Researcher: A tyrosine stands out from a helix near the N terminus of our target, a type III toxin-antitoxin system ToxN/AbiQ family toxin from Eubacteriales. A 93-residue minibinder with three helices is modelled over it.

The target sequence is: MLPKGYAYRIAFCVFRGFNMDIFELYVVNMKYVRNLKNIEKKRTGRTNTILSVSSQTHKEGRPFVGIIHMVSGMKYCIPFSSIEKKSKYLSMAENITFRKIKNDEGDVIGILNINNMIPVREEYISKFIIDELPTDSKEQADYKRKCKQELEWCNNNASEILRLATELHSIICENRSFKKRNICPNYKELEKECSKQKKISKRNIKKQLIRKTKP

The starting binder is: MREMYNEVMGLYLQLRVAMRYGDWEQAEETAEMLIRAASRLIREVSRLIREAGPRQRELRARYKIFRAALRGIREEARQDLAEARRQIRRERS

Modeller: Every structure here is computed, and every verdict on binding comes from those predicted interfaces rather than from measurement.

Researcher: Is Tyr63Leu in the binder tolerated without loss of affinity?

Modeller: Yes, predicted affinity is about unchanged. On helix 3, either side chain rests against the target's Phe18, suggesting that this contact needs no aromatic ring. The starting design stays.

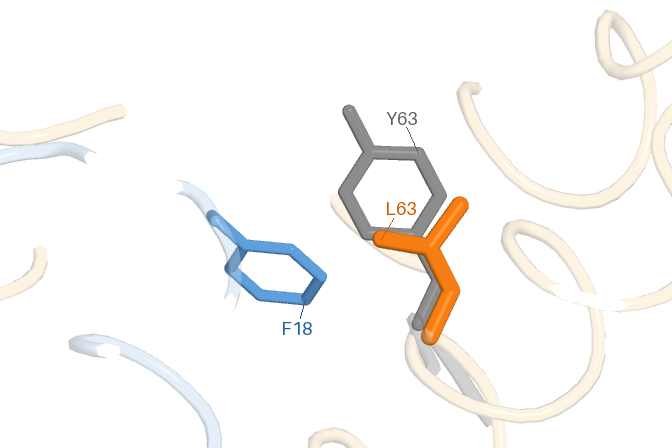
Tyr63Leu beside target Phe18, with the old side chain gray, the new one orange and target residues blue. Dashes in these pictures mark polar contacts in a single prediction; the text goes by what most predictions agree on, which may be fewer bonds.

Researcher: How would binding shift if the binder took on Gln14Asn?

Modeller: It is predicted to strengthen, making this the best design so far. Both amides, on helix 1, hydrogen-bond to the target backbone at His69 and Val71 and lie against Met70, Val71 and Thr166. The shorter one may fit more comfortably, but the contacts alone don't explain the gain.

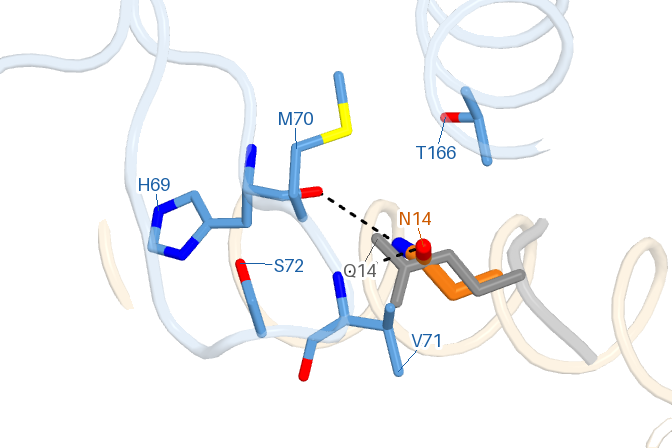
Gln14Asn with target His69, Met70, Val71, Ser72 and Thr166.

Researcher: Is the Gly10Gln variant a weaker or stronger partner?

Modeller: Weaker, by prediction, so glycine stays. This helix 1 glycine only grazes target His69, whereas glutamine hydrogen-bonds to that residue's backbone and to target Thr166. However, binder Glu3 loses its hydrogen bond to His69 and its salt bridge to target Lys75, which may outweigh the new bonds.

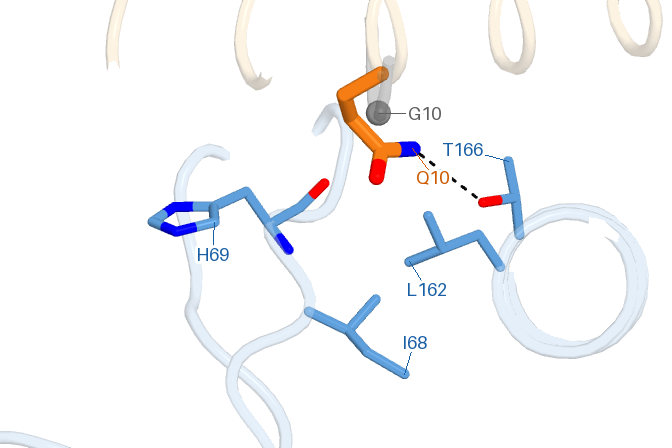
Gly10Gln with target Ile68, His69, Leu162 and Thr166.

Researcher: Are Ile73Tyr and Asp80Arg tolerated together?

Modeller: No, predicted affinity falls sharply, and the binder cannot be placed reliably. On helix 3, Ile73 sits against target Ala7 and Tyr8, while Asp80 pairs with target Lys4. Tyrosine could crowd the target helix and arginine could repel the lysine, but their effects can't be separated.

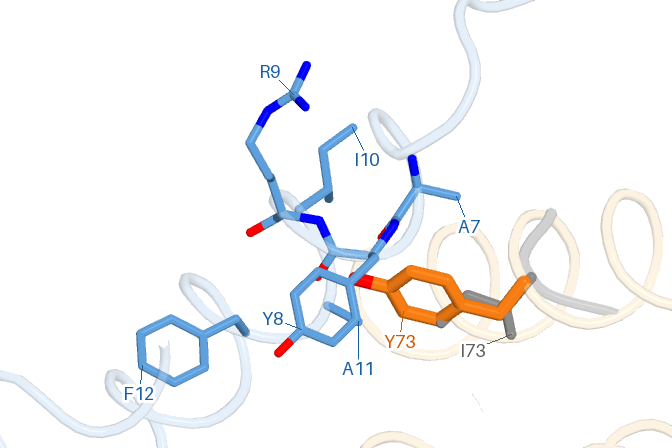
Ile73Tyr laid onto the earlier design's pose, with target residues Ala7 through Phe12.

Researcher: How would binding shift with Leu13Gln and Arg20Lys?

Modeller: It is expected to strengthen, and both helix 1 mutations join Asn14 in the best design so far. Gln13 keeps leucine's contacts with target Leu162, Arg163 and Thr166, and trades packing against Tyr8, that prominent target tyrosine, for a hydrogen bond. Lys20 retains the salt bridge to target Glu167 and also nestles against it. Either mutation, or both, could be responsible.

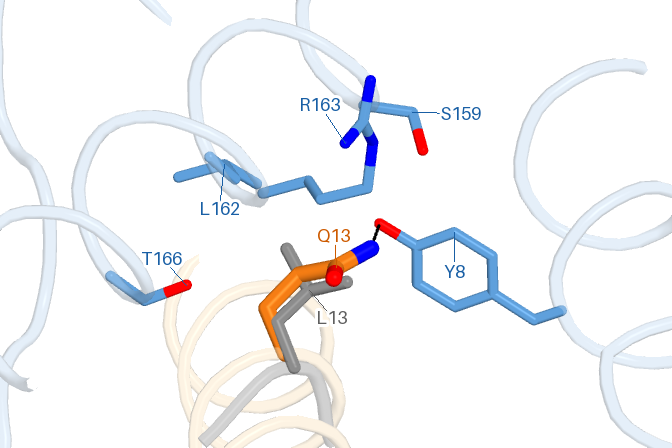
Leu13Gln with target Tyr8, Ser159, Leu162, Arg163 and Thr166.

Researcher: Is the Tyr21Ile variant a weaker or stronger partner?

Modeller: Far weaker, the prediction says. Tyr21, on helix 1, hydrogen-bonds to target Glu167 and leans on both it and Arg176. Isoleucine finds no lasting contact, the binder shifts, and its Arg2 loses a salt bridge to target Glu24. A short, branched hydrocarbon has no hydroxyl to offer and probably lacks the reach.

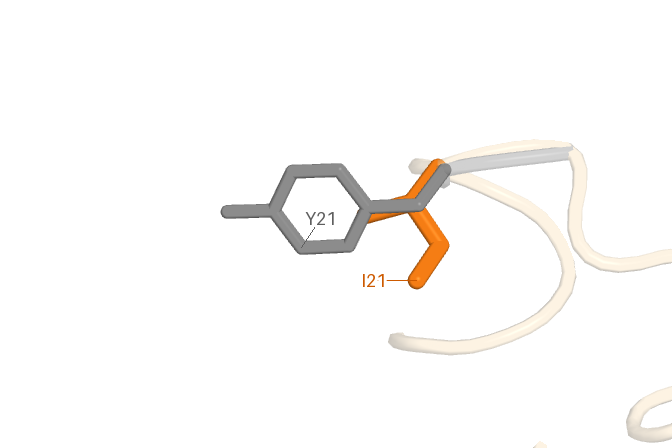
Tyr21Ile, with the old binder laid onto the new pose.

Researcher: Is Tyr21Glu tolerated without loss of affinity?

Modeller: No, the computed loss is again large, so Tyr21 stays. Its contacts with target Glu167 and Arg176 vanish and the binder moves. Glutamate might be repelled by Glu167, but since neutral isoleucine also fares badly, losing the ring and hydroxyl is the likelier shared cause.

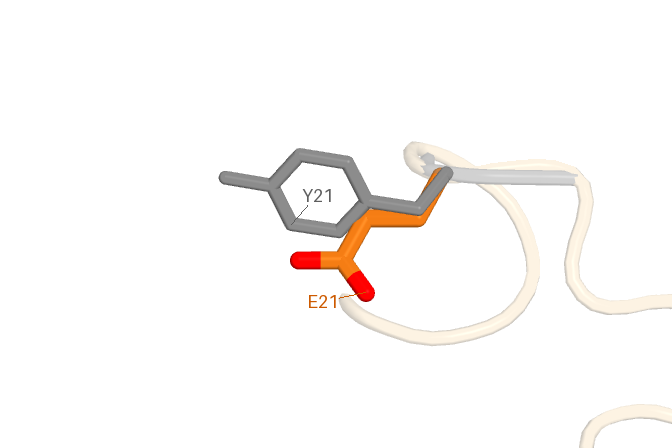
Tyr21Glu, with the old binder superimposed on the new pose.

Researcher: How would binding shift if the binder took on Asn14His?

Modeller: It is predicted to weaken, so Asn14 remains. Histidine keeps the packing and the bond to target Val71, and adds contact with target His169, but loses the backbone bond to His69. Both amides make that bond, so the ring seems less suited to this stretch of target backbone.

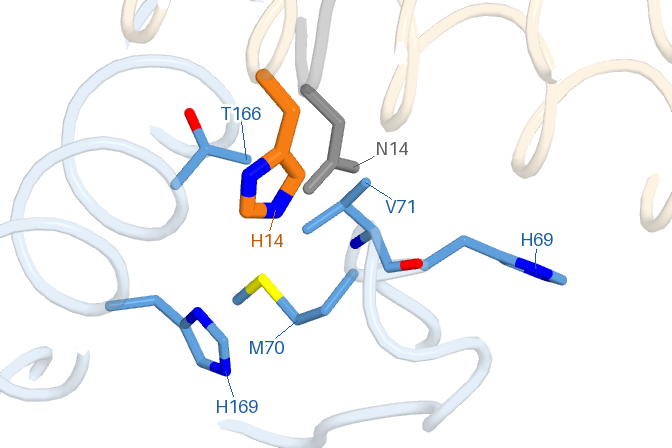
Asn14His with target His69, Met70, Val71, Thr166 and His169.

Researcher: Does Tyr12Ile make a weaker or stronger partner?

Modeller: A much weaker one in the model, with no dependable binding arrangement. Tyr12, on helix 1, lies against target Tyr8 and hydrogen-bonds to the backbone of target Gly5. Isolectric as the swap is, isoleucine offers neither a flat ring nor a polar tip, which plausibly explains the loss. Tyrosine is kept.

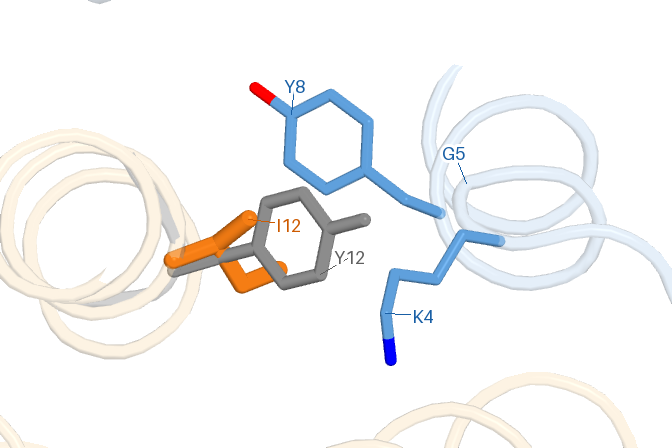
Tyr12Ile laid onto the earlier design's pose, with target Lys4, Gly5 and Tyr8.

Researcher: Are Ile73Val and Glu76Tyr tolerated as a pair?

Modeller: No, predicted affinity drops steeply, and neither is kept. On helix 3, Val73 still touches target Ala7 but no longer Tyr8. Tyr76 meets target Pro3, Lys4 and Ala7 and bonds to the Leu2 backbone, replacing glutamate's bond to Gly5. Binder Tyr12 loses its Gly5 bond too. Either mutation could be to blame.

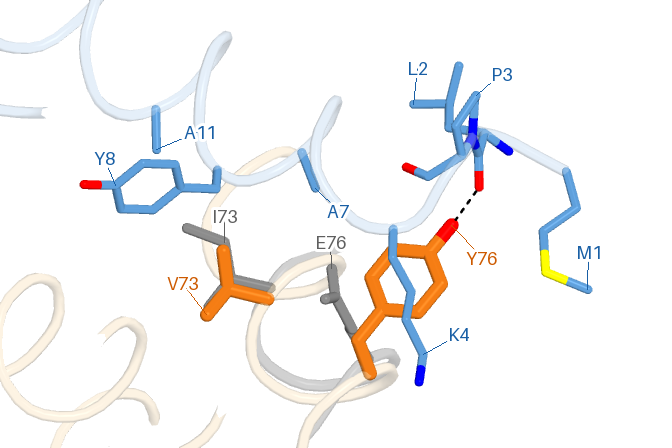
Glu76Tyr and Ile73Val with target Leu2, Pro3, Lys4, Ala7 and Tyr8.

Researcher: How would binding shift with Arg2Lys?

Modeller: Hardly at all, by prediction, so Arg2 stays. At the start of helix 1, lysine preserves the salt bridge to target Glu24 and the backbone bond to Asp21, while exchanging contact with target Phe15 for Ile22. Either positive side chain seems to serve.

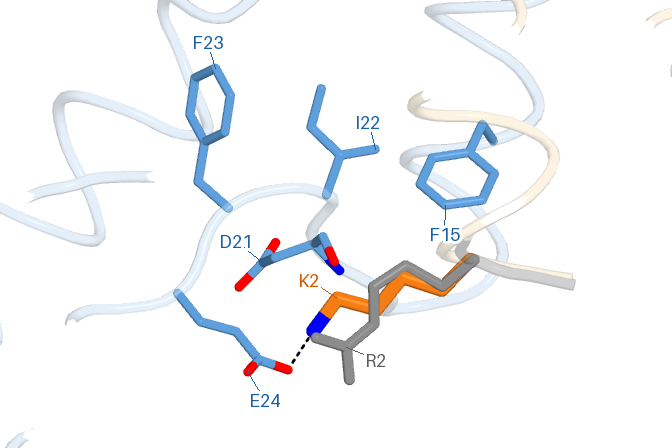
Arg2Lys with target Phe15, Asp21, Ile22, Phe23 and Glu24.

Researcher: Is the Met9Ala variant a weaker or stronger partner?

Modeller: Stronger, it appears from the prediction, and Ala9 enters the best design so far. This helix 1 position touches target Tyr8 either way, while binder Tyr5 gains packing against target Phe12. A smaller side chain may let the helix settle more snugly.

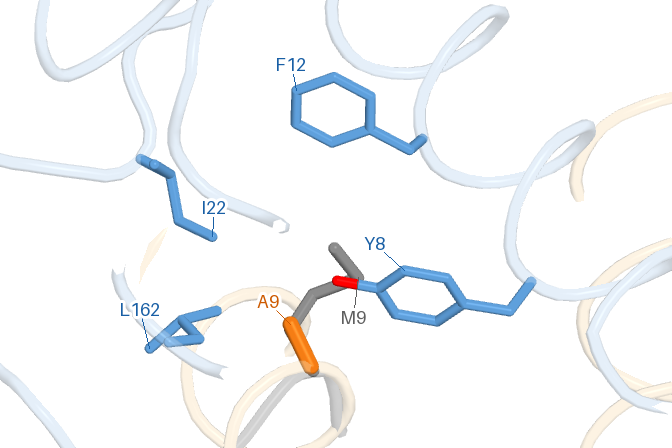
Met9Ala with target Tyr8, Phe12, Ile22 and Leu162.

Researcher: Is Phe66Ile tolerated without loss of affinity?

Modeller: No, the predicted loss is large, and the binder's placement becomes uncertain. From helix 3, Phe66 covers a hydrophobic target patch of Ala11, Val14, Phe15 and Phe18. Isoleucine is also hydrophobic but probably cannot span that surface, so phenylalanine remains.

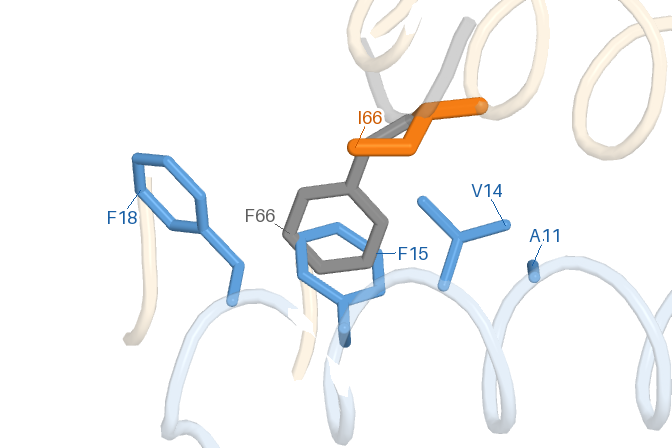
Phe66Ile with target Ala11, Val14, Phe15 and Phe18.

Researcher: How would binding shift if the binder took on Glu76Asp?

Modeller: It is expected to weaken, so Glu76 stays. Aspartate still touches target Lys4 but loses the backbone bond to Gly5, as does binder Tyr12. The same bonds disappear in the variant containing Tyr76. With the charge unchanged here, glutamate's extra reach seems to matter.

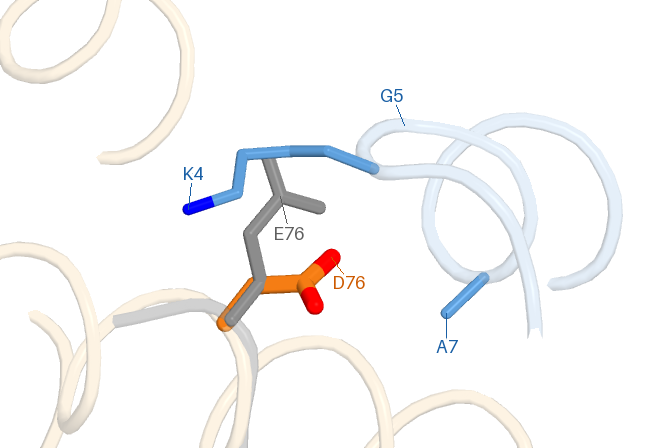
Glu76Asp with target Lys4, Gly5 and Ala7.

Researcher: Is the Lys20Tyr variant a weaker or stronger partner?

Modeller: Far weaker, as modelled, so Lys20 is retained. The salt bridge to target Glu167 goes, tyrosine makes no consistent contact, and the binder shifts. Arginine and lysine both form that bridge, suggesting that positive charge helps anchor this end of helix 1.

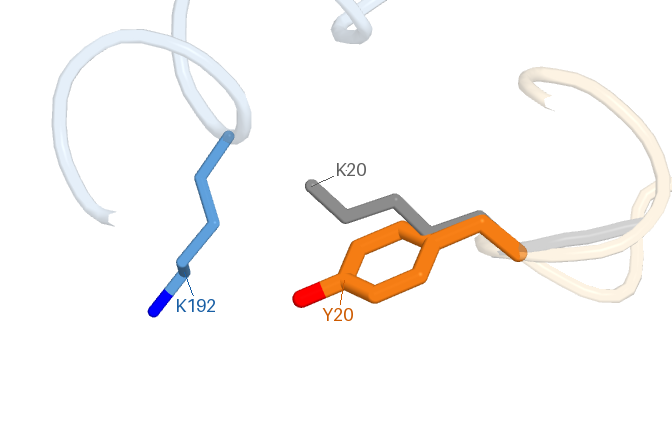
Lys20Tyr with target Lys192, the old binder laid onto the new pose.

Researcher: Is Gln26Phe tolerated without loss of affinity?

Modeller: No, computed affinity is much lower, and no trustworthy complex emerges. Gln26, on helix 2, rests against target Val71. A rigid ring might crowd that spot, though this modest contact doesn't explain so large a loss. Glutamine stays.

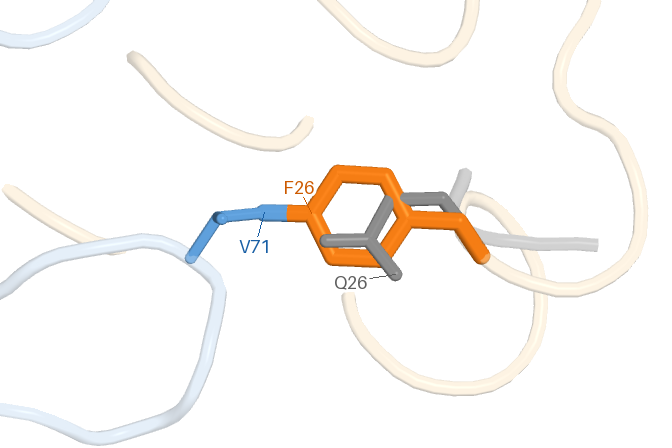
Gln26Phe beside target Val71.

Researcher: Which design is best overall?

Modeller: The one carrying Met9Ala, Leu13Gln, Gln14Asn and Arg20Lys. It is predicted to bind far better than the start, with a confidently modelled interface.

Its sequence is: MREMYNEVAGLYQNLRVAMKYGDWEQAEETAEMLIRAASRLIREVSRLIREAGPRQRELRARYKIFRAALRGIREEARQDLAEARRQIRRERS

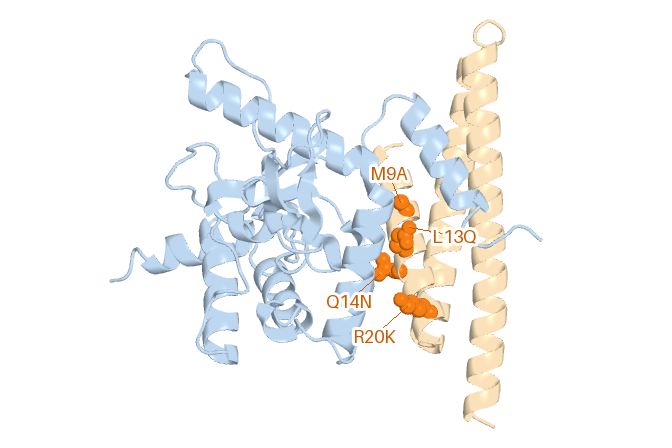
The whole final complex, with the target pale blue, the binder pale orange and side chains that differ from the start as orange spheres.

Researcher: What does this target want from a binder?

Modeller: The predictions favor an interface carried by binder helices 1 and 3, with aromatic anchors: Tyr12 against target Gly5 and Tyr8, Tyr21 against Glu167 and Arg176, and Phe66 over the hydrophobic patch around Phe15. They also favor a small residue at binder position 9, a short amide at 14 and glutamate at 76, the latter two bonding to target backbone. Position 20 appears to need positive charge facing target Glu167, although the gain from Gln13 and Lys20 is established only for the pair. Lysine is acceptable at binder position 2, and leucine at 63.

The predictions argue against replacing those aromatic anchors with isoleucine, and against glutamine at 10, histidine at 14, tyrosine at 20, glutamate at 21, phenylalanine at 26 or aspartate at 76. They also lean toward keeping binder Ile73 against target Tyr8 and Asp80 opposite target Lys4, though that evidence comes only from paired mutations.